Variants of a nanobody designed against a DUF1203 domain-containing protein

The target is a DUF1203 domain-containing protein: MVTTTRTAFLIRPLPAEVLADLRRTDRDAGGQPPERHRAGGGEPLRCCLRDAEPGEPLLLFGYAPPLPPGPYREVGPVFAHASACAGPADGAGYPAGWRGRAQVLRAYDDRGRIVGGRRHDGDAPETVIADLFADPAVRVLHSRNVVYGCWMFAVVRS

The starting nanobody, numbered sequentially along its chain: QVQLVESGGGLVQAGGSLRLSCAASGRTFSRLALAWFRRAPGKEREFVAAINWNGSSTYYTDSVKGRFTISRDHAKNTVSLQMNSLRPEDTAVYYCAAPGRDRAGGRYRTSWGQGTRVTVSA

Computed backbone of the complex, before any changes:
Amino acid sequence: MVTTTRTAFLIRPLPAEVLADLRRTDRDAGGQPPERHRAGGGEPLRCCLRDAEPGEPLLLFGYAPPLPPGPYREVGPVFAHASACAGPADGAGYPAGWRGRAQVLRAYDDRGRIVGGRRHDGDAPETVIADLFADPAVRVLHSRNVVYGCWMFAVVRS
Amino acid sequence: QVQLVESGGGLVQAGGSLRLSCAASGRTFSRLALAWFRRAPGKEREFVAAINWNGSSTYYTDSVKGRFTISRDHAKNTVSLQMNSLRPEDTAVYYCAAPGRDRAGGRYRTSWGQGTRVTVSA
């Protein structure tokens, strides 16, 4: 019998508390107020992991995905709903609407240092996630757009 | 690139079982995660299960958890999907997938097999 260890991974969106704090303080990770926009359509919303429909009220702001202190921390632009939303669909693993979209997964260790990275075409990202988490040093993955490098979501072991 | 060949599909009654196999071969058949996806008529391919290269971790979509088991045999370079308690909703063409490995020259494309048809009758 082939022995398997059951491990799940979880897709983590922009945390709701970050948006709540942003709405209350009007200051993003860089100390700047968010930009307020009406969606043209297609903006990738990090709060619920889907593309915006035309006309939705959005925020564009600087976000620092959490990592231990160190030189690998980054601040970069993300879109999210301007008001609270329901978040990612219940029971969803990888965001279905973002399949087929190429991404880079960066792997970070428990000190927040990059220890790996893989590009994928978006068709079967679960295979790449599984390969990266085969290294026990990997604590978290960040999915980033290929061309502009913007952060999309995090992946953790469950 | 790895080449993937699925086998084991067929017709089965609801409540029955099937075991699918995916054989990996080619110049780079080394340590790769493998996954099963399926496509029902008129629908997009959906994720079913994945197993990492050394077999230590498995992942399942919710609708098959507890009924399907993914496993691998390194000696034969195969991955299997044991499908128990089959339902008519499991009717689909099942595909094996492997990640792209070579980042040089943009070789990051998923490798797919040709698929094996599973039909579950009421």

All structures and effects on binding described here come from computation rather than experiment.

If T58→S is applied to the starting binder, binding is predicted to go up. This CDR2 threonine only grazes the target's N-terminal loop, T4 to T7, and the serine does the same. The mutation keeps the hydroxyl and removes a methyl group, but nothing in the contacts explains the gain. The S58 variant becomes the current lead.

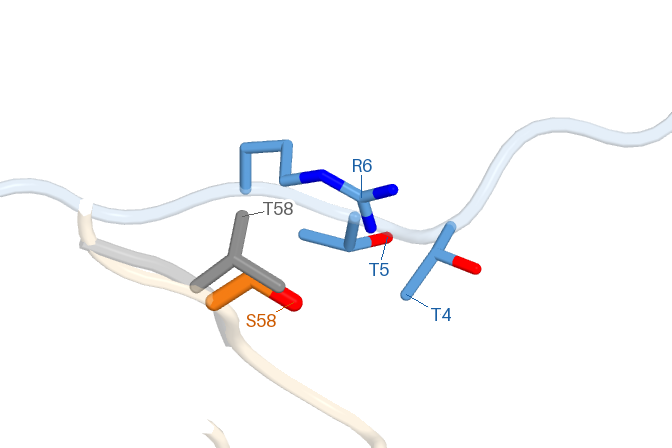
T58→S beside target T4, T5 and R6, with the old side chain in gray, the new one in orange and target residues in blue. These views use one predicted model apiece and draw its polar contacts as dashes; the discussion ignores those that don't recur across predictions.

Predicted affinity after P99→L stands far below that of the current lead. P99, in CDR3, rests against T127 on a target helix, whereas the leucine variant cannot be placed on the target with confidence. Proline probably supplies both a compact contact and a fixed backbone angle, neither of which leucine would preserve. The lead keeps P99.

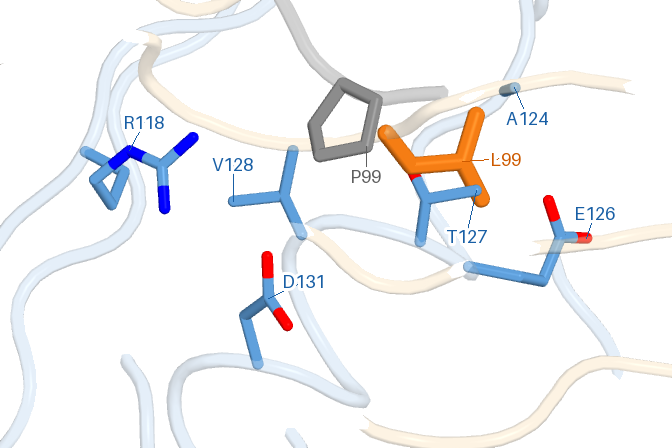
P99→L laid onto the earlier design's pose, near target R118, A124, T127 and D131.

Carrying S57→I, the binder forms a modelled interaction with the target that roughly matches that of the current lead. This CDR2 serine lies against target T7, while the isoleucine meets F133 on the target helix instead. A hydrophobic side chain is a reasonable partner for phenylalanine, but exchanging one contact for another seems to be an even trade. The mutation is not kept.

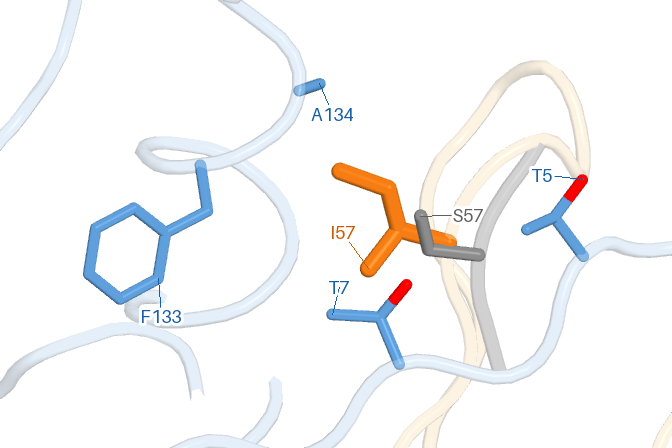
S57→I with target T5, T7, F133 and A134.

If the binder undergoes Y108→H, its complex is expected to form about as readily as the current lead's. Y108, in CDR3, lies along target R119, H120 and D121, where a strand runs into a loop. Histidine still covers R119 and H120, hydrogen bonds to the backbone of R119 and pairs its own backbone with that of D121. Elsewhere, binder A33 gains packing against target D131, and binder K65 against target T7. The smaller ring appears to be an adequate substitute with no net advantage, and Y108 stays.

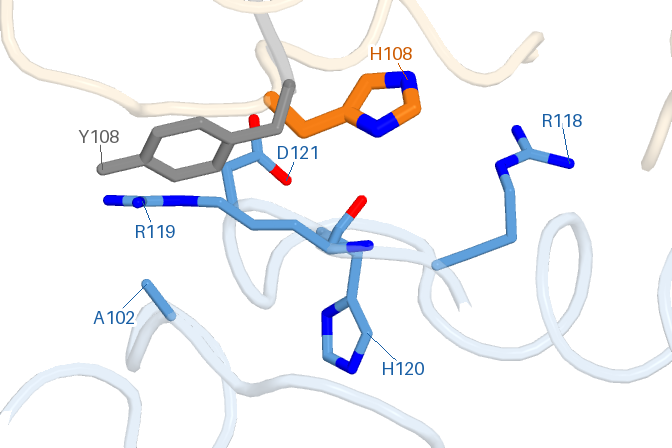
Y108→H with target R118, R119, H120 and D121.

With T110→P applied, computed binding falls sharply from that of the current lead. T110, in CDR3, hydrogen bonds to target D121 through both backbone and side chain, and also touches target D123. The proline variant has no reliable bound arrangement. Proline lacks both an amide hydrogen and a hydroxyl, so the loss of these donors is a likely cause. T110 is retained.

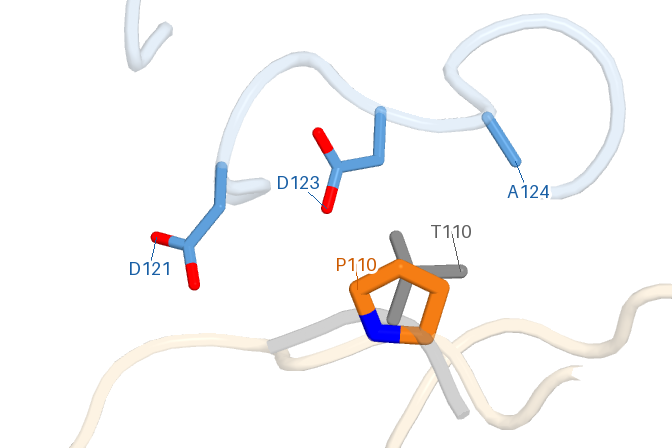
T110→P with target D121, D123 and A124.

Modelled affinity after Y59→W stands about level with that of the current lead. The CDR2 tyrosine sits between the target's T7, A8 and F9 and its helix residue A130. Tryptophan keeps these partners, reaches target F133 and hydrogen bonds to the T7 backbone, while binder A33 gains packing against target A130 and D131. This largely nonpolar patch seems to have room for a larger ring, but the added contacts bring no clear benefit, and the lead keeps its tyrosine.

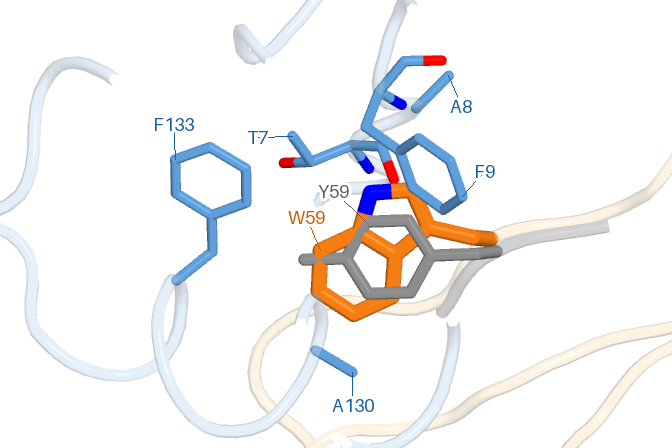
Y59→W among target T7, A8, F9, A130 and F133.

Carrying A98→Y, the binder is predicted to interact far more weakly than the current lead does. A98 lies near the start of CDR3 and makes no persistent contact with the target, yet with tyrosine there the complex no longer takes a well-defined form. The trouble may be internal, with a bulky ring displacing the loop that carries binder P99 and G100. Alanine stays.

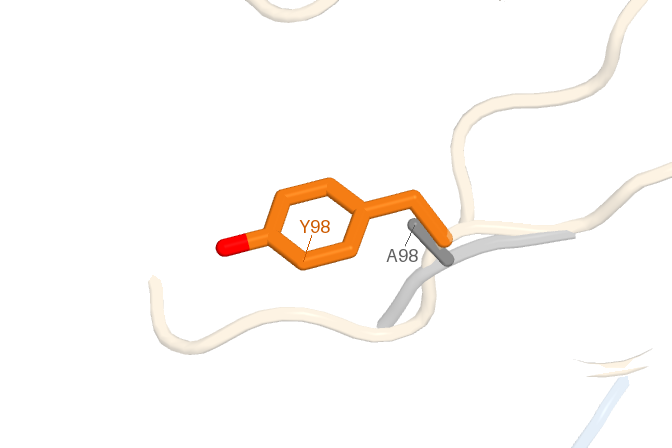
A98→Y laid onto the earlier design's pose, with no target residue close enough to draw.

If the binder undergoes Y59→S, the complex is expected to form far less readily than with the current lead. The serine variant's position on the target is too uncertain to give new contacts. Presumably so short a side chain cannot span the space that tyrosine fills between target T7, A8, F9 and A130, and a hydroxyl alone does not replace the ring. The lead is unchanged.

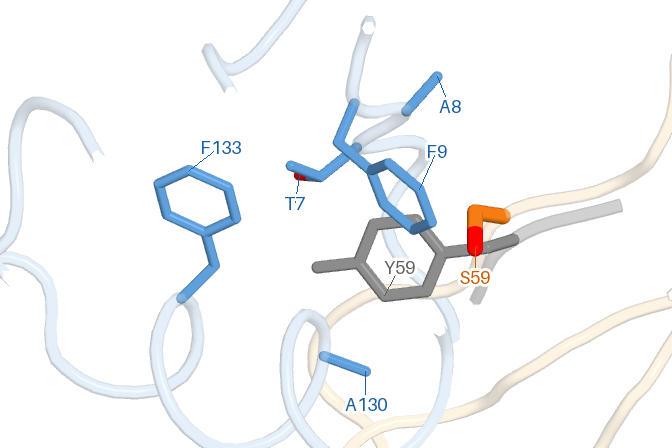
Y59→S with target T7, A8, F9, A130 and F133.

Applying A97→I sends predicted binding far below that of the current lead. At the base of CDR3, A97 only brushes target A124 and T127, and the isoleucine variant yields no convincing complex. A light contact need not mean spare room: the branched side chain may crowd the target or the binder's own core. A97 is kept.

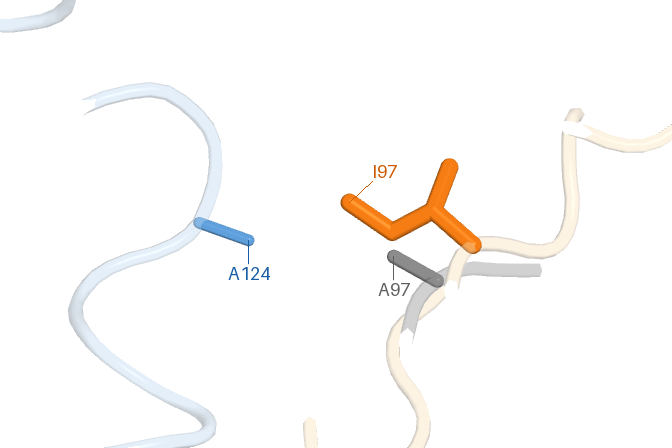
A97→I beside target A124.

Computed affinity after T110→H stands far below that of the current lead. Where threonine hydrogen bonds to target D121 and leans on D123, histidine leaves the binding geometry unresolved. Unlike proline, it retains the backbone amide hydrogen, so that alone is apparently insufficient. Together the two steps suggest a need for a small side chain with a well-placed hydroxyl, and T110 remains.

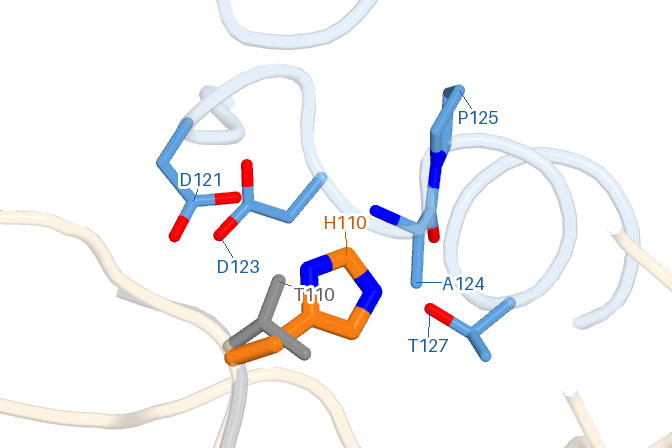
T110→H laid onto the earlier design's pose, near target D121, D123, A124, P125 and T127.

With A98→V, the binder forms a modelled interaction that is much weaker than the current lead's. The alanine has no lasting target contact to lose, and the valine variant cannot be positioned reliably, so contacts offer no explanation. Since even this modest enlargement fares as tyrosine does, the base of CDR3 probably has very little room. The lead keeps A98.

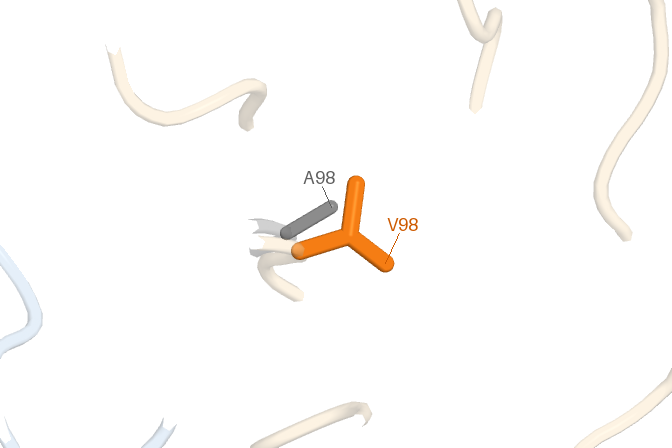
A98→V, with no target residue near enough to be shown.

If the binder undergoes L32→Y, its complex is predicted to form more readily than that of the current lead. Leucine and tyrosine at this CDR1 position both make only glancing contact with target D131. Tyrosine might suit a polar edge better, or steady the loop carrying binder A33, but the contacts do not establish a reason. Y32 joins S58 in the current lead.

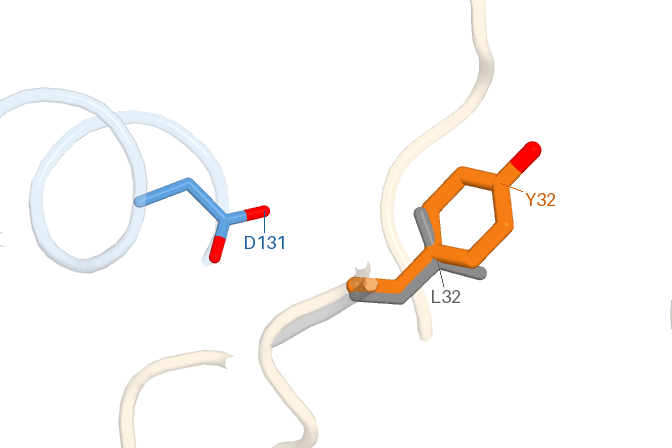
L32→Y beside target D131.

If N52→D is applied to this lead, predicted binding goes up by a wide margin. In CDR2, asparagine rests against A130 and A134 of the target helix, while aspartate keeps only A134. Binder A33 now reaches target A130, and binder S71, in the framework, meets target M1. The mutation adds a negative charge with little change in shape, yet no salt bridge appears. A small reseating on the helix may contribute, though the contacts hardly account for the size of the effect. D52 is carried forward.

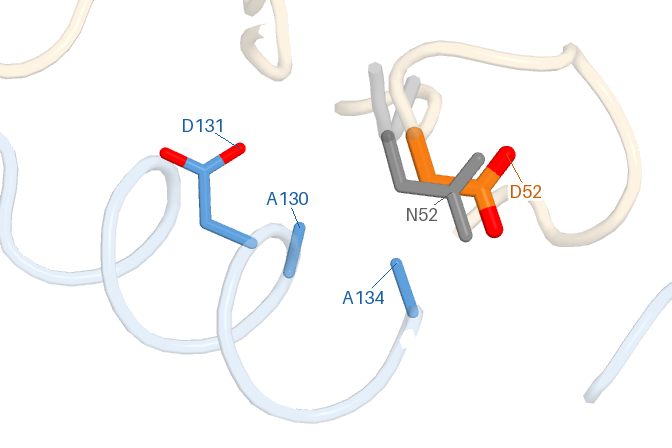
N52→D with target A130, D131 and A134.

Expected affinity after G100→Y stands below that of the current lead. The backbone of this CDR3 glycine hydrogen bonds to target R118, whereas tyrosine finds no stable partner. Binder Y108 shifts from target R119 to R118, and binder R107 comes up against R119, bringing positive charges together. Binder A33 and S71 also lose target A130 and M1, respectively. Glycine probably permits a loop shape that tyrosine disturbs, and it stays.

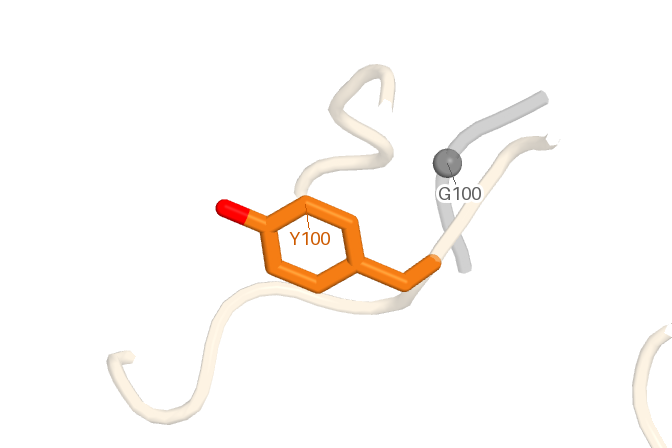
G100→Y, with no target residue within drawing range.

Carrying Y108→D, the binder forms a computed interaction far weaker than that of the current lead. Aspartate still touches target R119 and H120, but the tyrosine's main-chain hydrogen bond with target D121 is gone, as is the contact of binder S71 with target M1. An acid might seem attractive beside an arginine, but no salt bridge forms. Given that histidine is tolerated, this surface appears to prefer a ring lying against it. Y108 is kept.

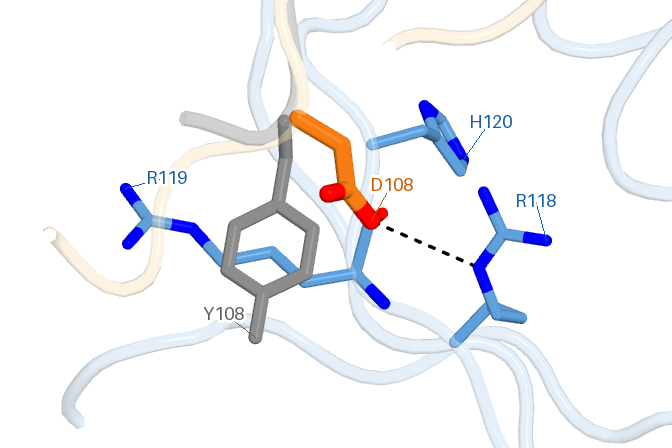
Y108→D with target R118, R119 and H120.

If the binder undergoes Y59→V, the complex is predicted to form much less readily than the current lead's. Valine holds on to target A8 and F9 but loses A130. Binder D52 picks up that helix residue as binder A33 releases it, and binder S71 leaves target M1. Read alongside serine and tryptophan, this suggests that hydrophobicity is not enough, and that an aromatic ring is needed to bridge the target's N-terminal segment and its helix. The lead retains Y59.

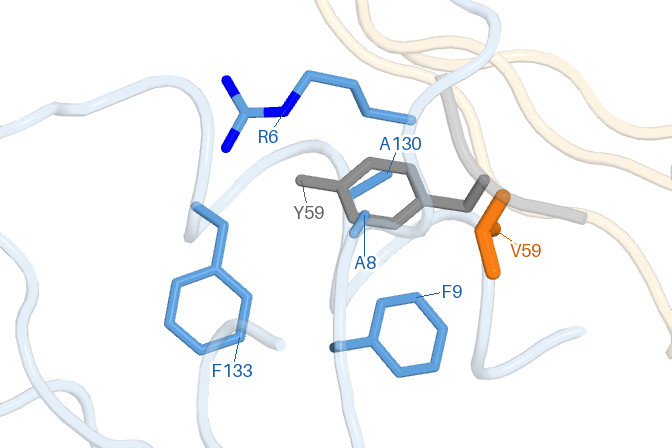
Y59→V with target R6, A8, F9, A130 and F133.

When Y108→S is applied, modelled binding drops steeply from that of the current lead. The tyrosine's packing against target R119 and H120 and its backbone bond with D121 give way to faint contact with R119 and D121, and binder S71 again loses target M1. As with aspartate, removing the ring seems to loosen the backbone pairing too. The mutation is set aside.

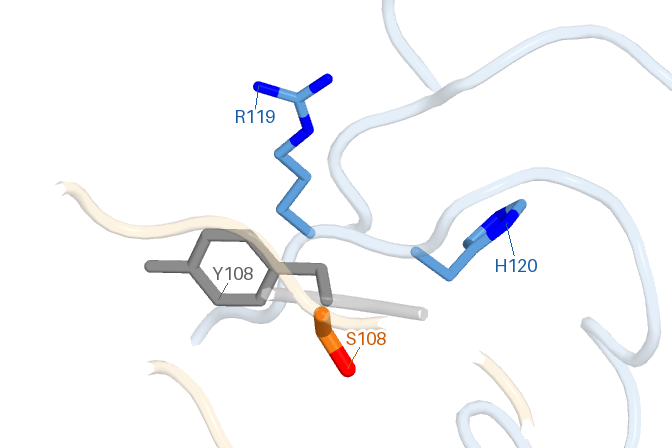
Y108→S with target R119 and H120.

Predicted affinity after P99→L, now in a binder that also carries Y32 and D52, stands far below that of the current lead. Proline still sits against target T127, and leucine again leaves no dependable bound structure. The same result in both backgrounds points to a local requirement for proline's shape or rigidity. P99 stays.

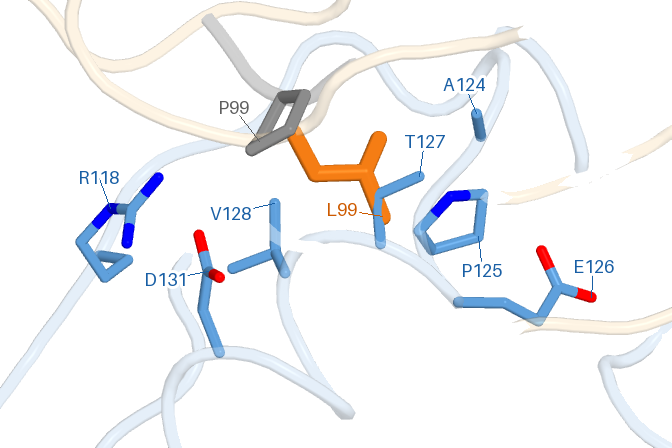
P99→L laid onto the earlier design's pose, among target R118, A124 to V128, and D131.

The best design of the series combines T58→S, L32→Y and N52→D. It has a confidently modelled interface and is predicted to bind far better than the starting nanobody.

Its sequence is: QVQLVESGGGLVQAGGSLRLSCAASGRTFSRYALAWFRRAPGKEREFVAAIDWNGSSSYYTDSVKGRFTISRDHAKNTVSLQMNSLRPEDTAVYYCAAPGRDRAGGRYRTSWGQGTRVTVSA

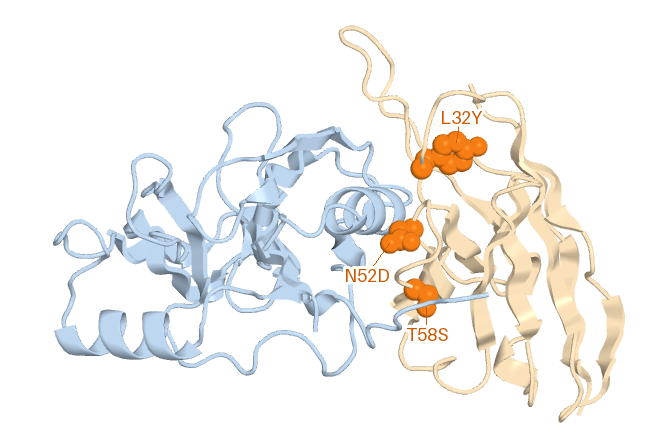
The whole final complex, with the target in pale blue, the binder in pale orange and the side chains that differ from the start as orange spheres.

The predictions favor a binder that covers the target's helix from E126 to A134 while holding the segments beside it. On one side, binder position 59 needs a large aromatic, tyrosine or tryptophan, to link target A8 and F9 with A130. On the other, CDR3 follows target R118 to D121, best served by glycine at 100, a tyrosine or histidine ring at 108 and a hydrogen-bonding threonine at 110. Against the helix itself, proline is preferred at binder position 99 and aspartate at 52. Binder A33 also lies on the helix, with a backbone hydrogen bond to target D131, and framework residues F37, F47 and W112 cover target D123, A124 and E126, though no step tests these binder positions.

At the binder's rim, the predictions favor serine at 58 and tyrosine at 32, for reasons the contacts leave open, while extra bulk at 57 or 59 brings no clear gain. They argue against enlarging A97, A98 or G100, replacing P99 or T110, and giving up the ring at 59 or 108.